Minibinder variants against a flavin reductase domain-containing protein

A phenylalanine on an accessible strand marks this site on a flavin reductase domain-containing protein from Actinomycetes, offering both a ring to pack against and a backbone to pair with. The binder is a 79-residue minibinder. Every structure here, and every gain, loss or unchanged result, is a computational estimate rather than a measurement.

Target sequence: MAAGLTERTSIAGFREAMASFPSGVTIVTTTDQDGHWCGFTATSFCSLSMDPPLVLVCLARTARCHPGFRTARSWVIHTLTPGQAGLAMRFADRTADKFGGGEFVANAQGHPVLPGACAIVECDAYSQHEAGDHTILIGRVTAARVQAAEPAVYFRRGFRELSS

Starting binder: MEIVVFDNMDDKDVEELAKELEKYKKSPNIKLKYKFFPSDQDPDKYFAMVEIKYKDKNSEDAKKLKKFQDKFHKKLDEK

Backbone model:
């Protein structure tokens, strides 16, 4: 490859470019049709609109929790702190008991909320869109709060801190 | 401490990564812990979370491990 340049169409170049975009790390949670808590880790969280206030996250169609989010009427998005890297990885593990650690409490809709998160955004389902191997989940924000803790940053396959 | 993630791994990748990481666990300069997990979002793949702490980041062993990390990430990116 050219020094510092990666071809636009190569799969390795695409993956390297994605890894070079620093992001926050989120855990997204809801309650499925059977009343069970479910959730996933995402680095795809972003704002979409101010009027109405919309956000989005992307969920792999093969994720265990995909059916629960497909029918969910609301969900909660948590921006994680550096100390929560282990929790982020727990939600990426297919075999994990995601909620067995006791970190989550129910909100008014019965969804799991992580009180120690850097930021918490609650939203109602607005629309969903299939795109390749992911579903874009668009939510209308109904509540948002930010806490003093600084966020984890994910960059080039590593967890980073803003003040380190 | 550094936290490094390797994903998009098949069974052979897991074996190769584990073999190499075990060599560095023997180094007195390097403390590392790692664990492999089946991916929640890609059921045919695994990921690893590797926690690394160096006594001296500029040691020969530290440089070799960093080079291995880069090489392995590039290998996985090509899959």
């Amino acid at each position: 490859m050219a020094a510092g340049l990666t071809e636009r169409t190569s799969i390795a170049g695409f993956r390297e470019a994605m890894a070079s975009f620093p992001s926050g790390v989120t855990i997204v949670t809801t309650t499925d049709q059977d009343g069970h808590w479910c959730g996933f880790t995402a680095t795809s969280f972003c704002s979409l609109s101010m009027d109405p206030p919309l956000v989005l996250v992307c969920l792999a169609r093969t994720a265990r929790c995909h059916p629960g989010f497909r029918t969910a009427r609301s969900w909660v998005i948590h921006t994680l702190t550096p100390g929560q890297a282990g929790l982020a990885m727990r939600f990426a593990d297919r075999t994990a008991d995601k909620f067995g650690g006791g970190e989550f409490v129910a909100n008014a809709q019965g969804h799991p909320v992580l009180p120690g998160a850097c930021a918490i955004v609650e939203c109602d389902a607005y629309s969903q869109h299939e795109a390749g191997d992911h579903t874009i989940l668009i939510g209308r924000v109904t509540a948002a709060r930010v806490q003093a803790a600084e966020p984890a940053v994910y960059f080039r396959r590593g967890f980073r801190e803003l003040s380190s | 401490m550094e936290i490094v993630v390797f994903d998009n791994m098949d069974d052979k990748d897991v074996e190769e990564l584990a073999k190499e990481l075990e060599k560095y666990k023997k180094s007195p300069n390097i403390k590392l812990k790692y664990k492999f997990f089946p991916s929640d979002q890609d059921p045919d793949k695994y990921f690893a979370m590797v926690e690394i702490k160096y006594k001296d980041k500029n040691s020969e062993d530290a440089k070799k491990l960093k080079k291995f990390q880069d090489k392995f990430h590039k290998k996985l990116d090509e899959k």

That phenylalanine is target F159. Binder I3 and V5 pair with the backbone of target F159 and R157, while binder F47 and M49 cover target M89. Binder residues 37–40 follow the target's A92–K98 stretch, and binder H73 and D77 meet target R157.

Design 1. For this binder, D40G+D77E is predicted to hinder binding severely. Binder D40 and D77 start with salt bridges to target K98 and R157, respectively. The variant cannot be placed reliably, so its contacts are unknown. Glycine may loosen the loop as well as remove its charge, but this pair cannot separate the edits.

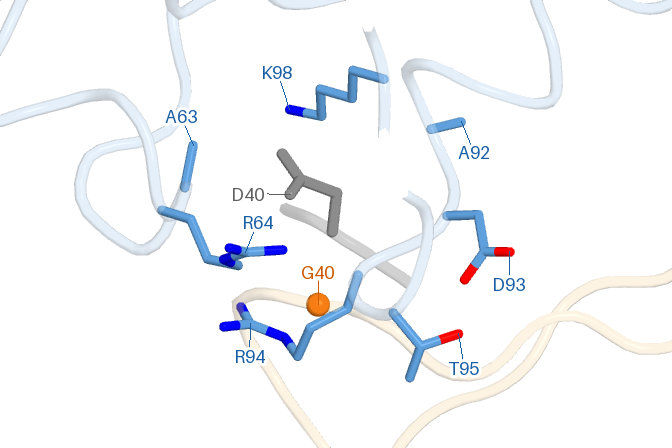
D40G laid onto the earlier pose near target A92, R94 and K98, with the old side chain gray, the new one orange and target residues blue. These views use one predicted model apiece and draw its polar contacts as dashes; the text goes by what most predictions agree on, which may be fewer bonds.

Design 2. Here D40A is examined, and predicted binding is diminished. Alanine keeps the backbone hydrogen bonds to target A92 and R94 and adds one to R64, but loses the K98 salt bridge. Binder M49 also leaves target A85. Backbone bonding apparently cannot replace the carboxylate.

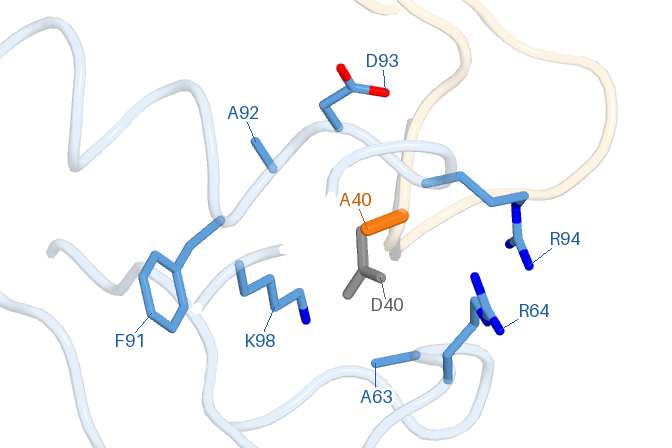
D40A beside target R64, A92, R94 and K98.

Design 3. D77A+K79R appears inconsequential for modelled binding. Alanine gives up the salt bridge to target R157 and packing against R15, while binder R79 gains a backbone hydrogen bond to target R15. Either that bridge matters little or the new bond offsets it. The start remains the working design.

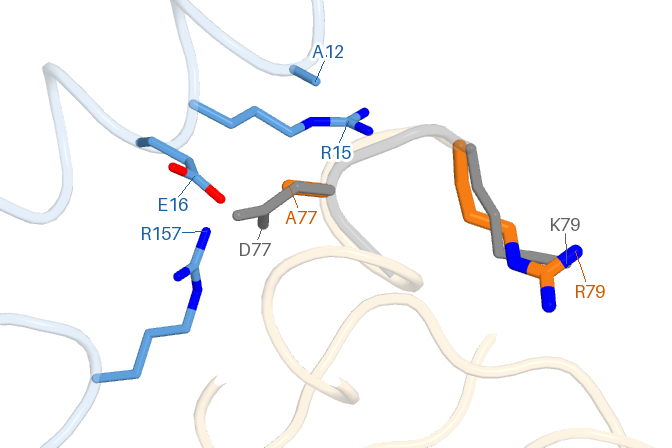
D77A+K79R near target A12, R15 and R157.

Design 4. For D40M+P43D, the computed verdict is unfavorable. Methionine lies against target K98 without pairing with its charge, and binder D43 forms a salt bridge with target R94. Binder Q41 loses target A60 and T62, and binder V5 loses target Y154. An acid elsewhere in the loop seems a poor substitute for D40.

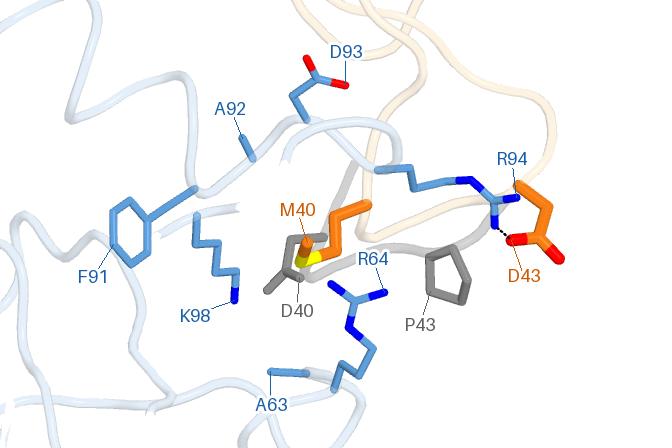
D40M+P43D with target A92, R94 and K98.

Design 5. For this binder, P38I+D40R is expected to hinder binding. Arginine hydrogen-bonds to the backbone of target F91, D93 and A96, but brings positive charge close to target R64 and K98. Isoleucine loses proline's contact with target T95. Repulsion is a plausible cause, though either edit could contribute.

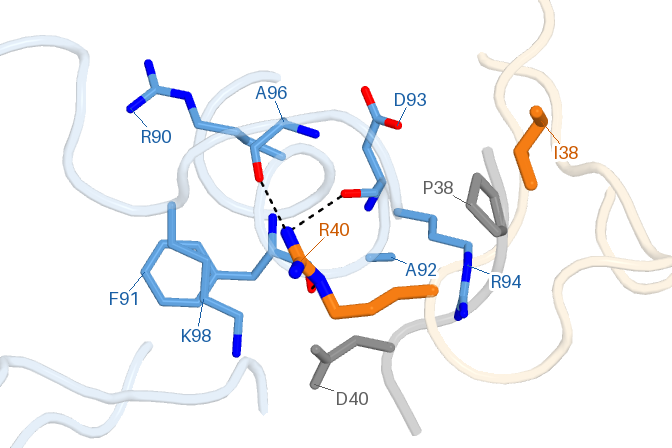
P38I+D40R among target F91, D93, R94, A96 and K98.

Design 6. Here M49F+K79H is examined, and predicted binding is essentially unaffected. The new ring keeps target A85 and M89 and trades G86 for F159, while histidine adds a backbone hydrogen bond to target R15. Binder P43 slips off target R94. Gains and losses may cancel, and neither edit is kept.

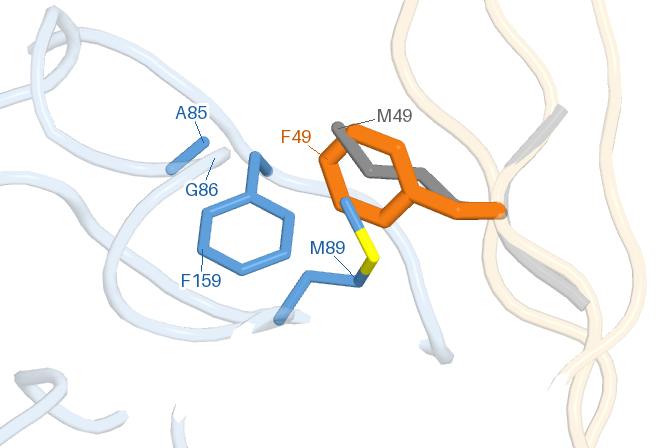
M49F against target A85, G86, M89 and F159.

Design 7. F36I appears beneficial to modelled binding. Neither residue holds a lasting contact with the target, but neighboring binder F37 now reaches target A92. The effect is probably indirect, with the β-branched isoleucine perhaps settling the strand that presents F37. F36I enters the working design.

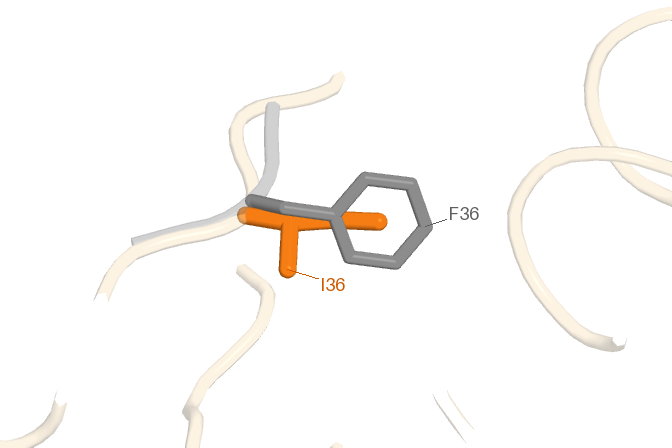
F36I, with no target residue near enough to be drawn.

Design 8. For I3Q+Y24F, the computed verdict is favorable. Glutamine keeps isoleucine's backbone pairing and packing with target F159, and binder position 24, on the first helix, has no stable target contact either way. Binder M49 gains contact with target F159, but the contacts do not reveal which edit helps. Both are carried forward.

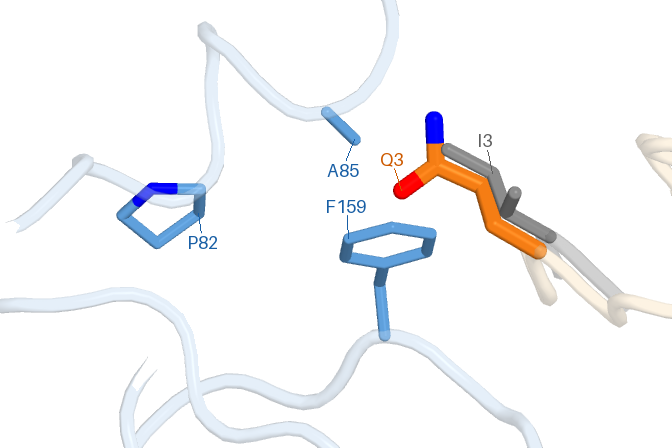
I3Q near target P82, A85 and F159.

Design 9. For this binder, P43E+M49I is predicted to hinder binding. Glutamate makes a salt bridge with target R94, which proline only grazes. Isoleucine retains target M89 and F159 but loses A85. Its shorter reach, or the loss of proline's rigidity in the loop, may outweigh the new charge pair.

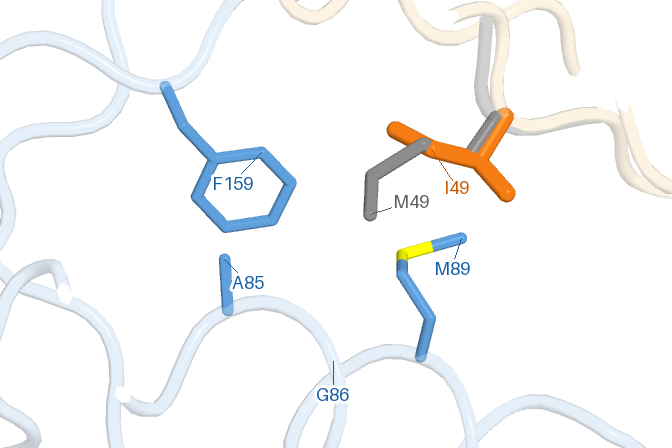
M49I facing target A85, M89 and F159.

Design 10. Here Q3Y is examined, and modelled binding is diminished. Tyrosine pairs with and rests against target F159 just as glutamine does, yet binder M49 loses its contact with that ring. The bulkier side chain may disturb the packing around it.

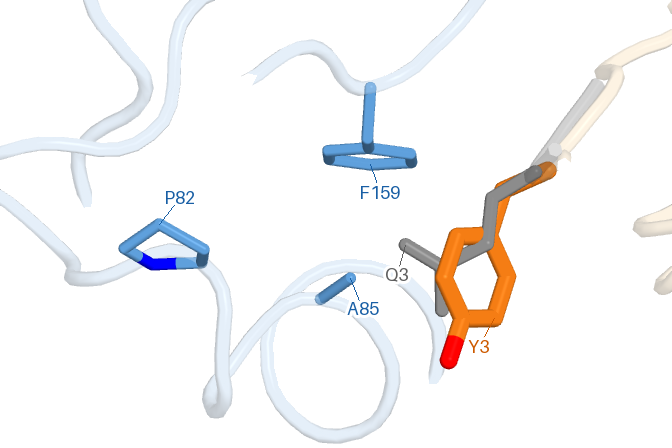
Q3Y beside target P82, A85 and F159.

Design 11. V4D+S39Y appears detrimental to predicted binding. Tyrosine touches target A92, but serine's backbone hydrogen bond to target R94 disappears. Binder position 4 stays peripheral, while its neighbors suffer: Q3 loses backbone pairing with target F159, and V5 loses target Y154 and F159. Aspartate suits strands poorly and may unsettle this one.

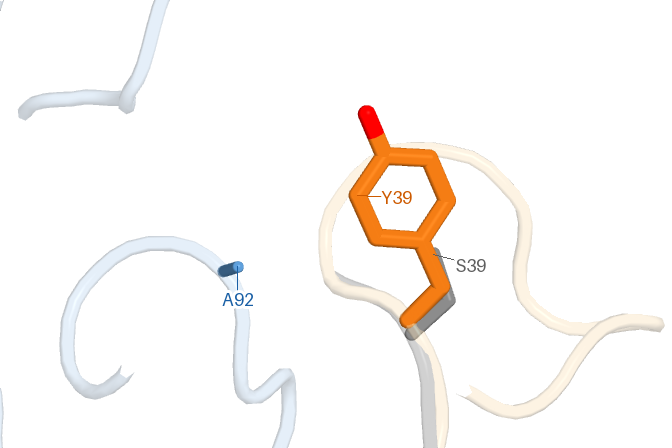
S39Y next to target A92.

Design 12. For V4Y+H73K, the computed verdict is strongly unfavorable. In the working design, binder H73 rests against target R157 and binder V4 only brushes it. Lysine could repel that arginine, but the variant yields no dependable bound structure, so neither edit can be singled out.

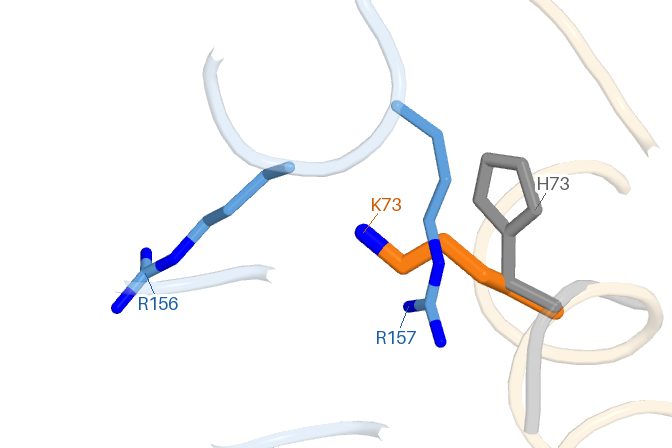
H73K laid onto the earlier pose, near target R156 and R157.

Design 13. For this binder, F47L+M49F is expected to help binding. Position 47 shifts its contact from target M89 to A92, while F49 covers target A85, M89 and F159 and adds G86. M49F brings no gain alongside K79H in design 6, so the smaller leucine may make room for the ring, although the background also differs. Both edits join the working design.

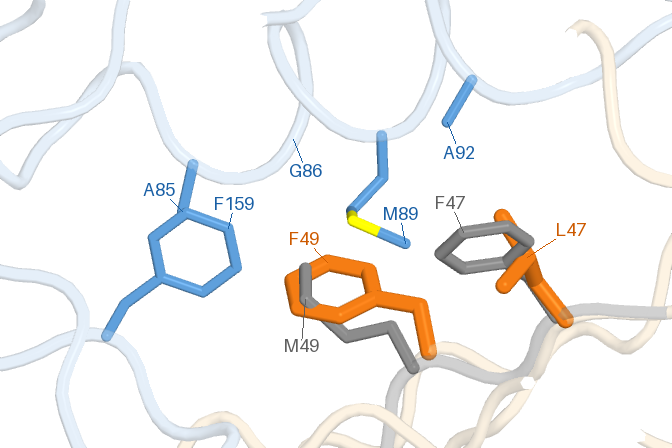
F47L+M49F against target A85, G86, M89, A92 and F159.

Design 14. Here Q3I+K35A is examined, and predicted binding is diminished. Isoleucine preserves the contacts with target F159, but alanine removes binder K35's salt bridge to target D93. Binder V5, Q41 and F49 also lose target M89, A60 and A85, respectively. Both the missing bridge and the reversal at position 3 may contribute.

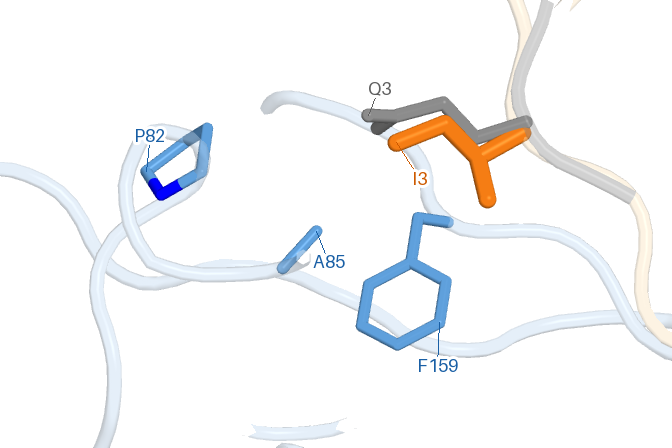
Q3I near target P82, A85 and F159.

Design 15. K35R+L76V appears inconsequential for modelled binding. Arginine maintains the salt bridge to target D93, and valine gives up only a glancing contact with target R15. Conserved charge plausibly explains the tolerance. A new bridge from binder D7 to target R157 brings no evident gain, and the working design stands.

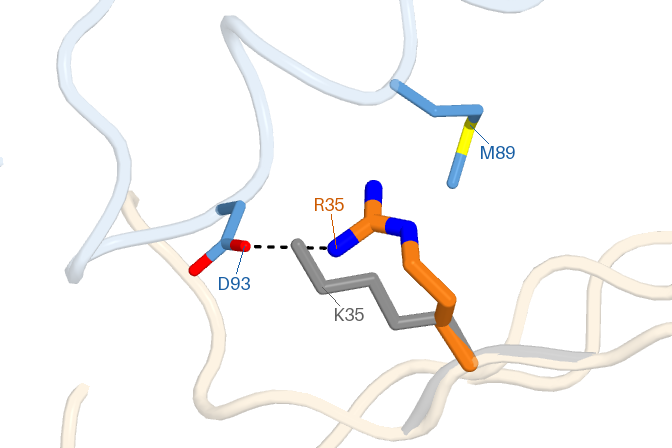
K35R with target M89 and D93.

Design 16. For D77E, the computed verdict is neutral. The longer acid keeps the bridge to target R157 and adds one to R8, but approaches the like charge of target E16, which may cancel the benefit. It is not kept. Its neutrality here points toward D40G as the main liability in design 1, albeit on a different background.

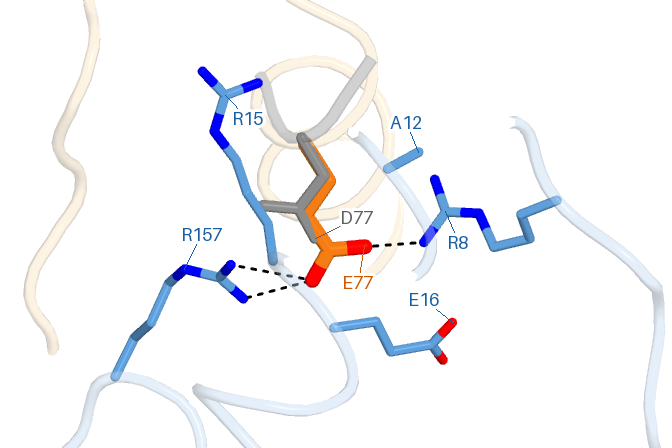
D77E among target R8, A12, R15, E16 and R157.

Design 17. For this binder, Q3L+K79Y is predicted to hinder binding. Leucine retains the contacts with target F159, and tyrosine adds a backbone hydrogen bond to target R15. Binder V5, Q41 and F49 lose the same contacts as in design 14. Both designs make position 3 hydrophobic, which suggests a shared cause without isolating it.

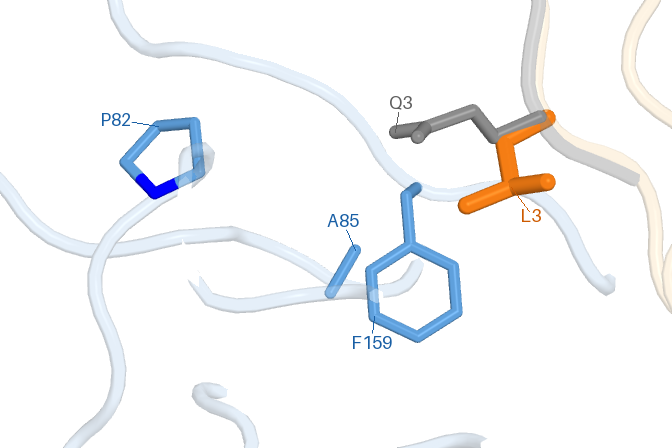
Q3L beside target P82, A85 and F159.

Design 18. Here D77I is examined, and expected binding is about unchanged. Isoleucine keeps contact with target A12 and the backbone hydrogen bond to target R15, but loses the bridge to target R157. Binder D7 takes up that arginine, possibly compensating. The edit is not carried forward.

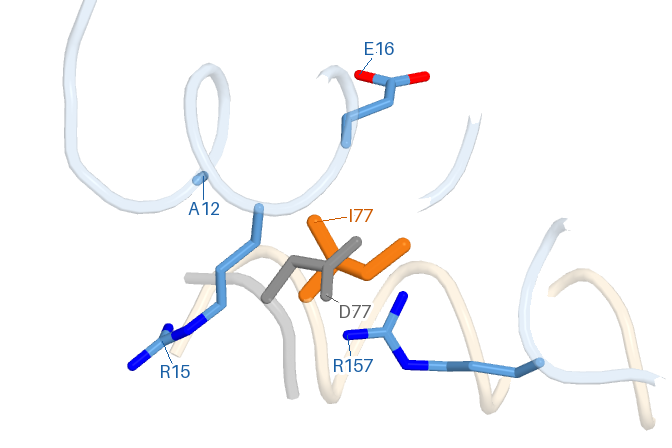
D77I near target A12, R15 and R157.

The best overall is design 13, which carries I3Q+Y24F+F36I+F47L+M49F and is predicted to bind far better than the start, with a confidently modelled interface.

Final binder: MEQVVFDNMDDKDVEELAKELEKFKKSPNIKLKYKIFPSDQDPDKYLAFVEIKYKDKNSEDAKKLKKFQDKFHKKLDEK

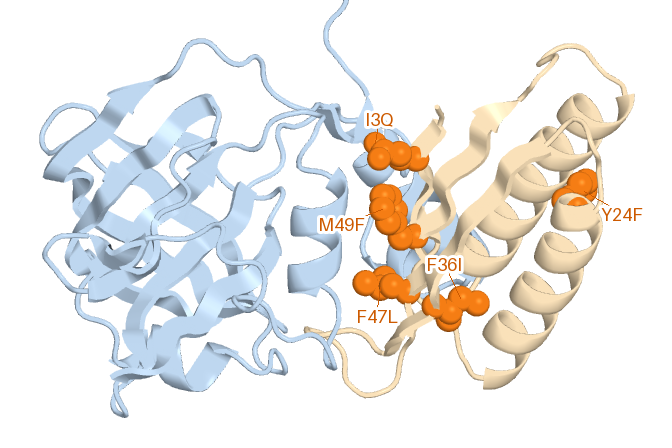
The final complex, with the target pale blue, the binder pale orange and side chains that differ from the start as orange spheres.

The predictions favor a binder that pairs its first strand with target R157 and F159 and covers the hydrophobic surface around target M89. Binder V5, F37 and F49 supply that cover, with L47 alongside on target A92, though V5 and F37 are never varied. At binder position 3, glutamine is preferred to tyrosine and, judging from paired edits, probably to isoleucine and leucine. Isoleucine at 36 helps without a lasting target contact.

Among the polar contacts, the predictions most consistently favor aspartate at binder position 40, facing target K98. They also support a positive side chain at 35 for target D93, and leaving binder V4, P38, S39, P43 and H73 alone, although that evidence comes from paired edits. Binder position 77 accepts acidic or aliphatic side chains. The changes to avoid are a neutral or positive residue at 40, disruption of the first strand's pairing, and salt bridges added at the expense of existing packing.